Antibody variants against the ACT domain of rat phenylalanine-4-hydroxylase

The target, the ACT domain of rat phenylalanine-4-hydroxylase: SLIFSLKEEVGALAKVLRLFEENDINLTHIESRPSRLNKDEYEFFTYLDKRTKPVLGSIIKSLRNDIGATVHELSRDKE

The starting binder, an antibody Fv: VH: QVQLVQSGAEVKKPGASVKVSCKASGYTSTFYLMNWVRQAPRQGLEWMGMIIFRIGFTRYAQKFKDRVTMTRDTSTSTVYMELSSLRSEDTAVYYCARTELGNGFSIKMAYWGQGTLVTVSS VL: DIVMTQTPLSLSVTPGQPASISCRSSESLVNSDGFSFLYWYLHKPGQPPQLLIYLASKRYSGVPDRFSGSGSGTDFTLKISRVEAEDVGVYYCMQMFKLSSTFGGGTKVEIK

Computed backbone of the complex, before any changes:
Amino acid sequence: SLIFSLKEEVGALAKVLRLFEENDINLTHIESRPSRLNKDEYEFFTYLDKRTKPVLGSIIKSLRNDIGATVHELSRDKE
Amino acid sequence: QVQLVQSGAEVKKPGASVKVSCKASGYTSTFYLMNWVRQAPRQGLEWMGMIIFRIGFTRYAQKFKDRVTMTRDTSTSTVYMELSSLRSEDTAVYYCARTELGNGFSIKMAYWGQGTLVTVSS
Amino acid sequence: DIVMTQTPLSLSVTPGQPASISCRSSESLVNSDGFSFLYWYLHKPGQPPQLLIYLASKRYSGVPDRFSGSGSGTDFTLKISRVEAEDVGVYYCMQMFKLSSTFGGGTKVEIK
């Protein structure tokens, strides 16, 4: 699983969706919640397809460095 | 070129629901948001909500949050907006409008459906 | 929600004369890339709204160059250098900075 925070901005969302599209990531579900730590941000929670594991590191780097997201990977196997 | 074709006009009674469809055709990316915007007689444009077509994520205007549901069918390239508990003030033309999520230099809402008149009367 | 305040409510313009419409947002619309997510539309009866200006100042394809947008942050202006009969309708500003978009109240432009 992956949790990441973005400002609630269409521009930031567009960058994330483009990143996932370019890396052929099939998001099965995405939810958003207001961030408890940053009032102007939303947390997005998603499950990633197991086929994304080989590129996950580069995706996390892009989320952090190119888009400015705060990213947490949940290490537990919830499936 | 993208075309958005909406379902036909509807007449409803107060308390009923209406479900309007918006079908995309032409060469289209799945990288877009579909918005719903309405205009009641003698009033301005009012944004109701949006759905991210590829993943089904929705965000609704606070005014409609408890009464609107947006869904999509990826196999037919169709988006739906359902408004429940209709009132006479919901009489309006309802538009779907597509936000293209380009490379940050081209984010815009340029393609609009033809509009669907929903009349709510007793 | 970001409130969009549009002035004036209506304009009555002699053909060939300029028109100017103001839009103010309750919050800044500038994103981290420096773009203002402010849009201008013309809505004529019986037709869907038509996009004129995107990202505050960029003219949409096919829109005549007599239309120009300016401003950044919270204060924006649409100018029509020479109003023509085909420009009659209601003009709206719209923000798409946040996921919940909002429209201004509209400005009706008429020819006198």

Binder residues carry H: or L: for the heavy or light chain, and target residues have no prefix. Numbering is sequential along each chain, not by an antibody scheme. Every structure and binding outcome here is computed, and nothing has been measured.

The site centres on a target helix with a nonpolar face (Val10, Gly11, Leu13, Ala14, Leu17) bordered by charges (Lys15, Arg18, Glu21, Glu22). Beside it lie the loop residues Glu8, Glu9, Leu27 and Ile30 and the strand residues Ser32, Tyr42 and Phe44. At the start, the heavy chain covers much of the helix and reaches the strands, while the light chain holds the region around Val10. Each trial is compared with the baseline, the best design up to that point.

Trial 1, H:L33F with L:K98R, is predicted to be neutral. In CDR-H1, H:Leu33 has no consistent contact, whereas the larger phenylalanine reaches Val10 and Leu17. L:Arg98 only grazes the target, as the lysine does. Added contact need not improve a design, and the baseline stands.

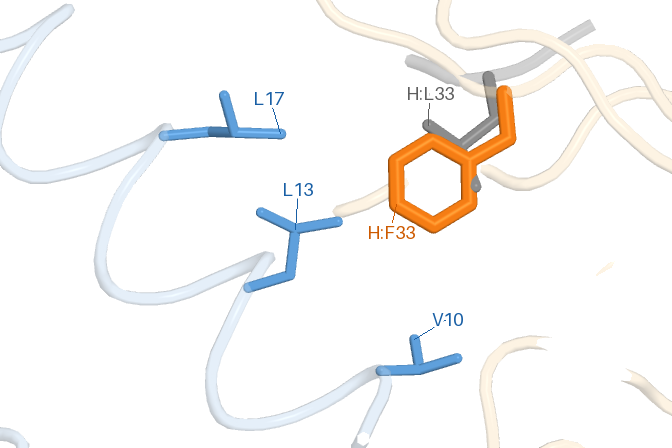
H:L33F beside Val10, Leu13 and Leu17, with the old side chain gray, the new one orange and the target's residues blue. Each close-up shows one of several predicted models, with close polar atoms joined by dashes; the text follows the consensus of the predictions, so the two can differ.

Trial 2 combines H:L33F, H:I52A, H:N103R and H:F105M, and predicted binding is stronger. H:Phe33 lies against Val10 and Leu13, while the shortened H:Ala52 gives up Leu13. In CDR-H3, H:Asn103 hardly reaches Arg18, but arginine lies along it and forms a salt bridge with Glu22, which may offset the closeness of two positive charges. Flexible H:Met105 settles on Gly11 and Lys15, where phenylalanine finds no lasting contact. The credit cannot be divided, and all four edits enter the baseline.

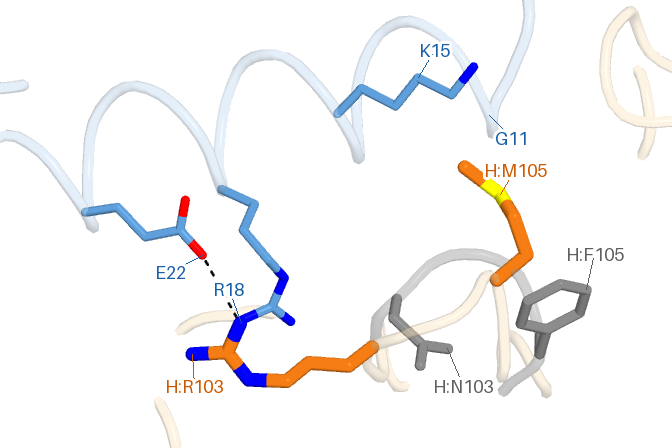
H:N103R and H:F105M with the target's Gly11, Lys15, Arg18 and Glu22.

Trial 3, H:R54I with L:S36T, ranks level with the baseline. Arginine and isoleucine at H:54 both rest on Leu27, and neither residue at L:36 engages the target. H:Arg103 picks up a salt bridge with Glu21 without evident benefit. Neither edit is kept.

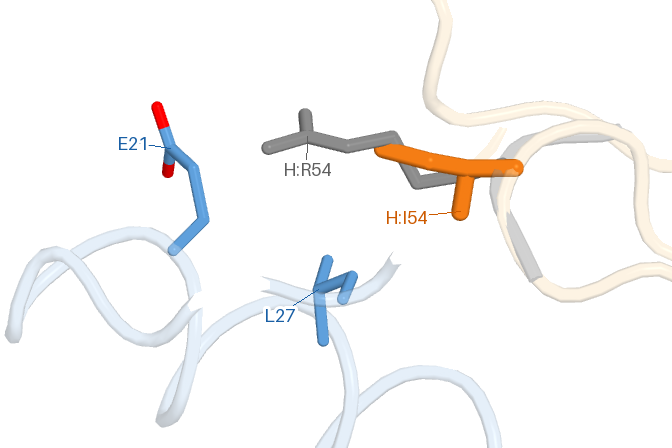
H:R54I near the target's Glu21 and Leu27.

Trial 4 pairs H:R54I with L:S100L and comes out ahead in the prediction. H:Ile54 again rests on Leu27. L:Ser100 skims Glu8, its leucine replacement has no regular partner on the target, and H:Met105 loses Gly11. Comparison with trial 3 points toward L:S100L, alone or together with H:R54I, but the contacts do not explain the gain. Both edits are carried forward.

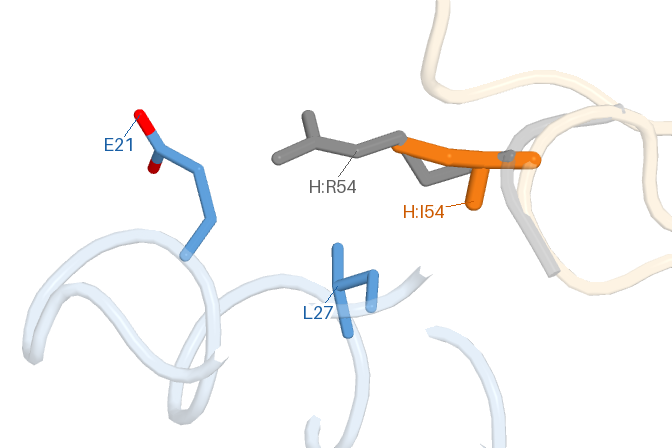
H:R54I, drawn with Glu21 and Leu27 of the target.

Trial 5, H:I55W with H:R59Q, is predicted to be deleterious. H:Ile55 sits against Leu17, Leu27 and Ile30. Tryptophan leaves Leu27 and extends to Phe4, Leu13, Val16, Phe20 and Phe44, while its neighbours H:Ile54 and H:Phe57 lose contacts, a possible sign of crowding. H:Gln59 keeps the hydrogen bond to Tyr42 but, being uncharged, loses the salt bridge with Glu8, which pairs with L:Lys98 instead. Either edit could be responsible, and both are dropped.

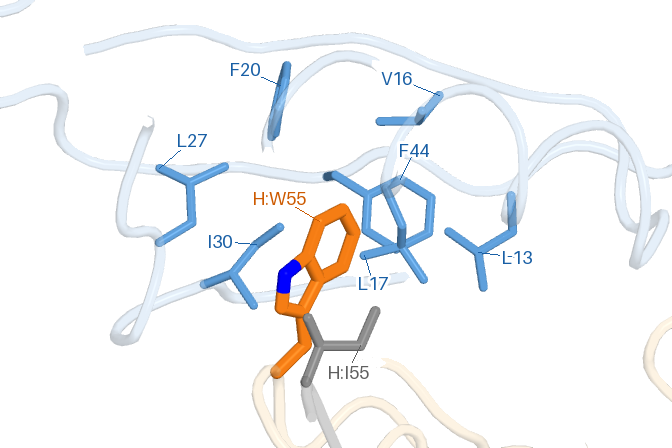
H:I55W among the target's Leu13, Val16, Leu17, Phe20, Leu27, Ile30 and Phe44.

Trial 6, H:F57H with L:L99M, ranks slightly higher. Histidine keeps the ring's contacts with Ser32, Tyr42 and Phe44, loses Leu13, and adds a hydrogen bond to Ser32, whose hydroxyl suits a polar ring. L:Met99 retains the backbone hydrogen bond with Glu8 and the contacts from Glu8 to Val10, and its longer side chain reaches Leu13. The pair joins the baseline.

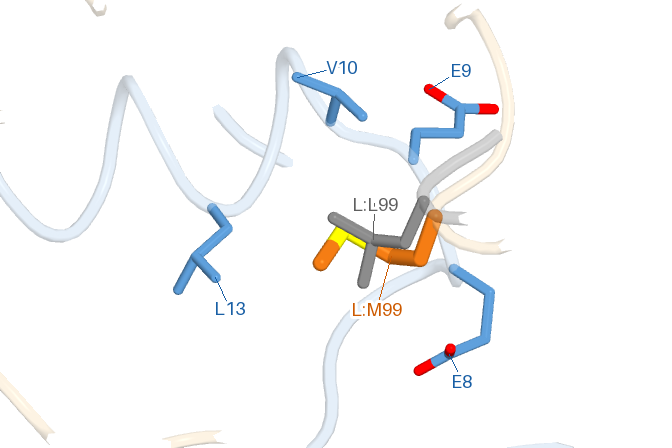
L:L99M beside the target's Glu8, Glu9, Val10 and Leu13.

Trial 7 makes H:F33Y and L:K98V, and predicted binding is weaker. Tyrosine still touches Val10 and Leu13 and adds a hydrogen bond to the Val10 backbone. L:Val98 is as peripheral as the lysine, though L:Met99 loses Glu9. Burying a hydroxyl may cost more than its bond repays, or the branched valine may disturb CDR-L3. The baseline is unchanged.

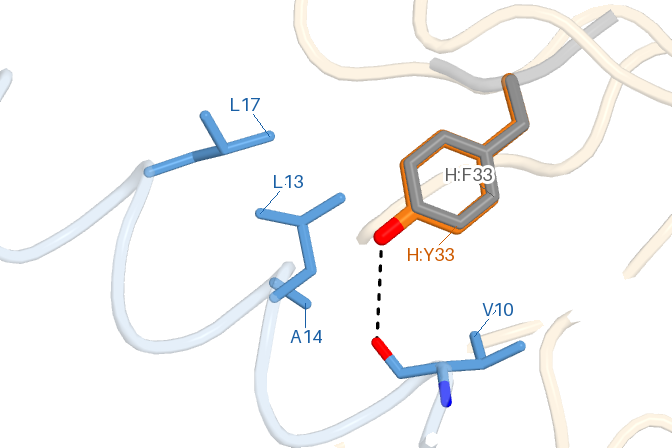
H:F33Y with the target's Val10, Leu13, Ala14 and Leu17.

Trial 8 brings together H:G102P, H:R103S, L:M99L and L:S101P, and comes out behind in the prediction. H:Pro102, H:Ser103 and H:Gly104 make backbone hydrogen bonds to Arg18, but the salt bridges from H:Arg103 to Glu21 and Glu22 are gone. L:Leu99 matches methionine's contacts, and L:101 stays off the target. The lost charge is a plausible cause, although the prolines may also strain their loops. None of these edits is retained.

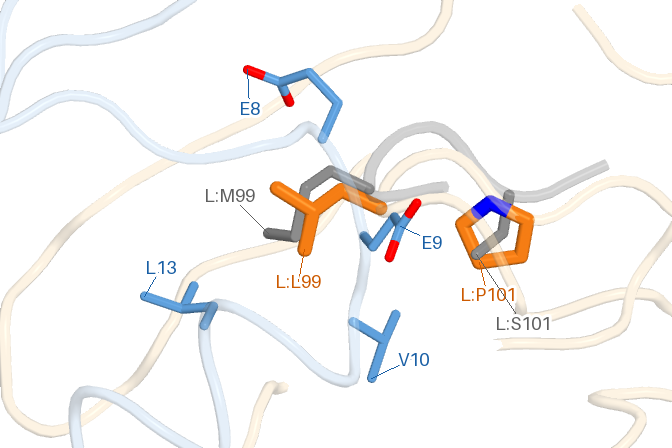
L:M99L and L:S101P, shown with the target's Glu8, Glu9, Val10 and Leu13.

Trial 9, H:F31R with L:M99L, leaves predicted binding about the same. H:Phe31 spreads over Leu17, Arg18, Glu21 and Leu27. Arginine trades most of that for a salt bridge with Glu21, close to the like charge of Arg18, and the exchange appears roughly even. L:Leu99 again keeps methionine's partners. The baseline holds.

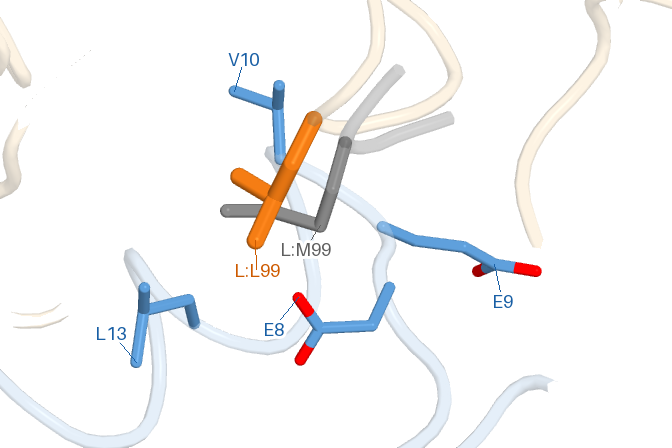
L:M99L next to Glu8, Glu9, Val10 and Leu13 of the target.

Trial 10, H:M105Y with L:K98H, is predicted to be neutral. Tyrosine covers Gly11 and Lys15 as methionine does and adds a hydrogen bond to Lys15. L:His98 makes firmer contact with Glu8 than lysine does, while H:Phe31 loses Leu27. Both edits seem tolerated, but neither is adopted.

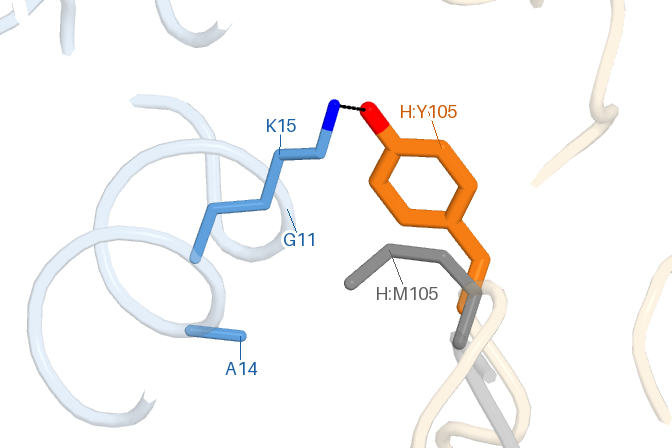
H:M105Y near the target's Gly11, Ala14 and Lys15.

Trial 11 joins H:F31R to L:K98R and comes out even in the prediction. H:Arg31 keeps the ring's contact with Leu17 and pairs with Glu21, again near Arg18. L:Arg98 turns a glancing contact into a salt bridge with Glu9. Such bridges may add little because water solvates surface charges well. The baseline stays.

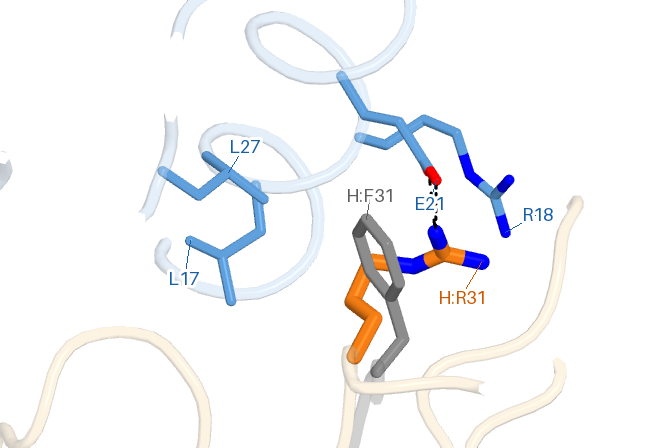
H:F31R with the target's Leu17, Arg18, Glu21 and Leu27.

Trial 12, H:F31K with H:M105Y, ranks alongside the baseline and does not replace it. Lysine gives up Leu17 and Leu27, stays against the like-charged Arg18, and forms a salt bridge with Glu21. H:Tyr105 repeats its hydrogen bond to Lys15. Again, charge pairing at H:31 seems to substitute for nonpolar contact without surpassing it.

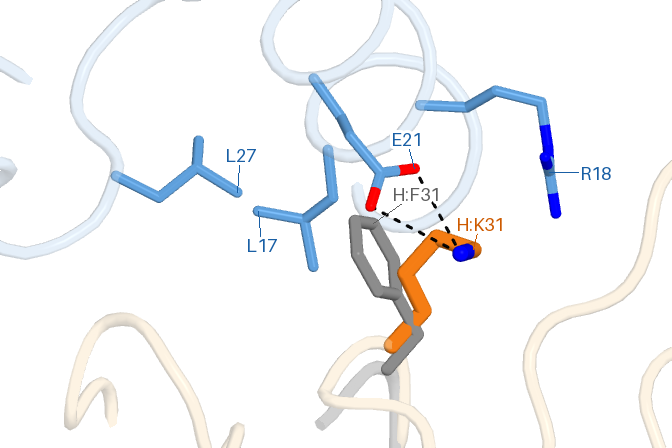
H:F31K beside the target's Leu17, Arg18, Glu21 and Leu27.

Trial 13, H:F31Q with H:I107H, is predicted to be deleterious. Glutamine touches Leu17 and Glu21 but loses Arg18 and Leu27, with no salt bridge in return. H:His107 meets Val10 as isoleucine does, but sets a polar ring against a nonpolar side chain. H:Arg103 also loses its bridge to Glu22. Either edit may contribute, and both are discarded.

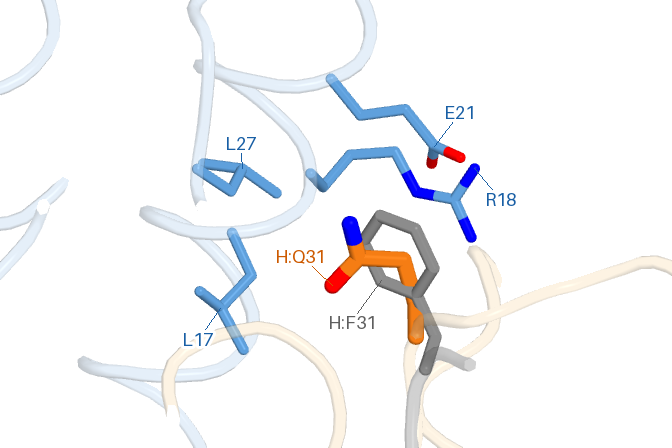
H:F31Q near Leu17, Arg18, Glu21 and Leu27 of the target.

Trial 14 makes H:R103N and L:M99L, and predicted binding is slightly weaker. Asparagine forms a hydrogen bond to Arg18 but cannot replace the salt bridges with Glu21 and Glu22. Because L:Leu99 preserves its position's contacts and also appears in the neutral trial 9, the lost arginine is the likelier cause. The baseline remains.

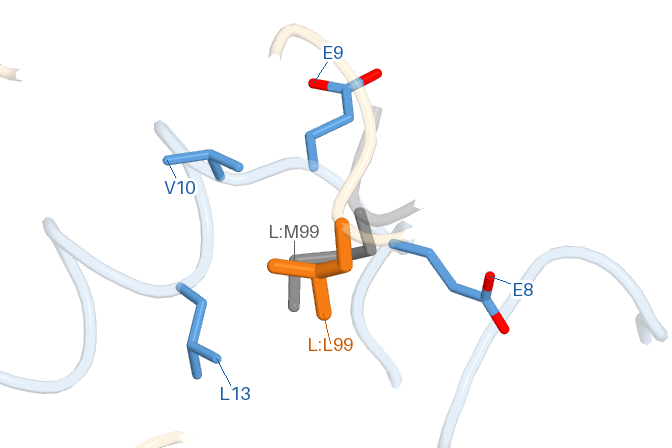
L:M99L with the target's Glu8, Glu9, Val10 and Leu13.

Trial 15, H:F31R with H:H57F, ranks lower. H:Arg31 again exchanges nonpolar contact for a bridge to Glu21, and H:Arg103 loses its bridge to Glu22. H:Phe57 regains Leu13 but forfeits the hydrogen bond to Ser32. Since H:F31R is tolerated in trials 9 and 11, suspicion falls on H:H57F, though it is not tested alone. Neither edit is kept.

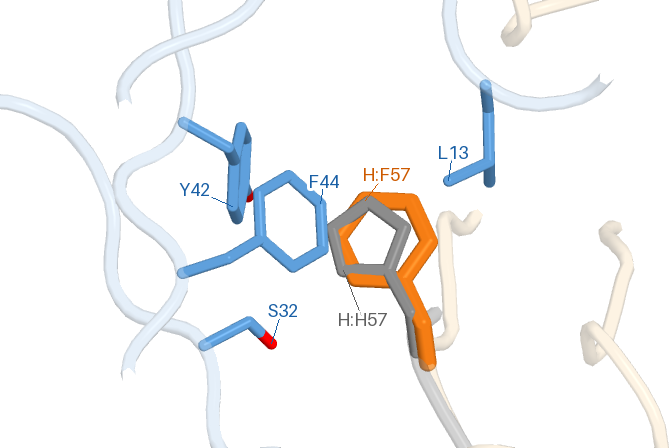
H:H57F among the target's Leu13, Ser32, Tyr42 and Phe44.

Trial 16 combines H:F31Y, H:H57F, H:K108I and L:M99L, and comes out behind in the prediction. H:Tyr31 loses Arg18, H:Phe57 lacks the Ser32 hydrogen bond, and L:Leu99 no longer reaches Leu13. Neither residue at H:108 engages the target, but the adjacent H:Ile107 loses Val10. The result fits a preference for histidine at H:57 without isolating it, and the edits are dropped.

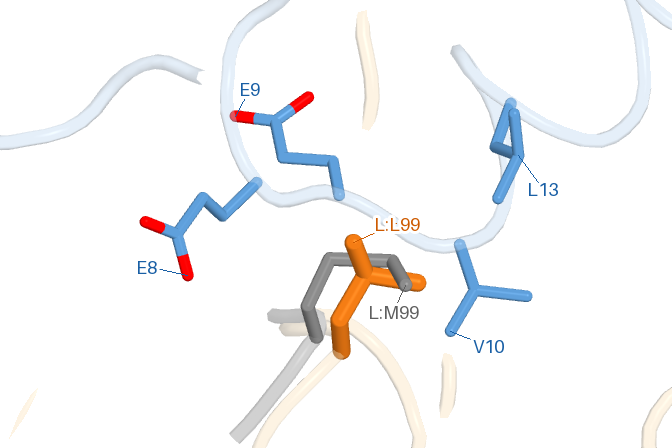
L:M99L alongside the target's Glu8, Glu9, Val10 and Leu13.

The best design overall is that of trial 6, which ranks far higher than the start and has a confidently predicted interface. It carries H:L33F, H:I52A, H:R54I, H:F57H, H:N103R, H:F105M, L:L99M and L:S100L.

Its sequence: VH: QVQLVQSGAEVKKPGASVKVSCKASGYTSTFYFMNWVRQAPRQGLEWMGMIAFIIGHTRYAQKFKDRVTMTRDTSTSTVYMELSSLRSEDTAVYYCARTELGRGMSIKMAYWGQGTLVTVSS VL: DIVMTQTPLSLSVTPGQPASISCRSSESLVNSDGFSFLYWYLHKPGQPPQLLIYLASKRYSGVPDRFSGSGSGTDFTLKISRVEAEDVGVYYCMQMFKMLSTFGGGTKVEIK

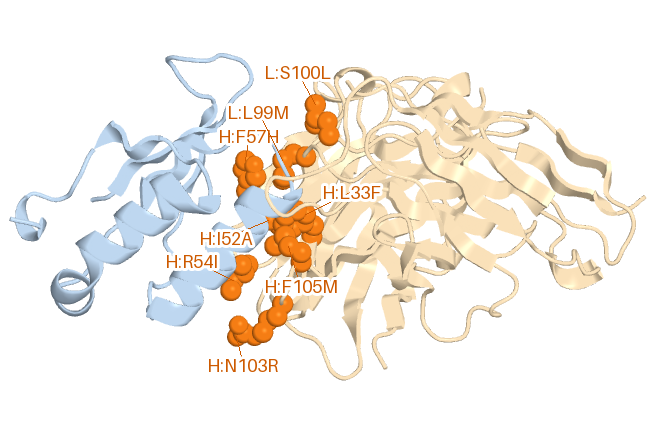
The whole final complex, with the target pale blue, the binder pale orange and the side chains that differ from the start as orange spheres.

For this target, the predictions favor nonpolar side chains over the helix face and the patch beside it: H:Phe33, H:Ile107 and methionine or leucine at L:99 around Val10 and Leu13, H:Leu101 on Ala14, and H:Ile54 and H:Ile55 toward Leu27. Around this centre they favor matched polar partners, with H:His57 at Ser32, H:Arg59 at Glu8 and Tyr42, and H:Arg103 at Glu21 and Glu22. The salt bridge from L:Asp33 to Lys15 and the backbone hydrogen bond from L:Phe97 to Val10 also support the modelled interface, though neither residue is varied. Leucine at L:100 accompanies a gain that the contacts leave unexplained.

There is latitude at H:31 (phenylalanine, arginine or lysine), H:105 (methionine or tyrosine) and L:98 (lysine, arginine or histidine). The predictions disfavor designs that add polar groups against Val10, put tryptophan at H:55, remove the arginine at H:59 or H:103, or give up the Ser32 hydrogen bond. Each of these cautions is an inference from edits made in combination.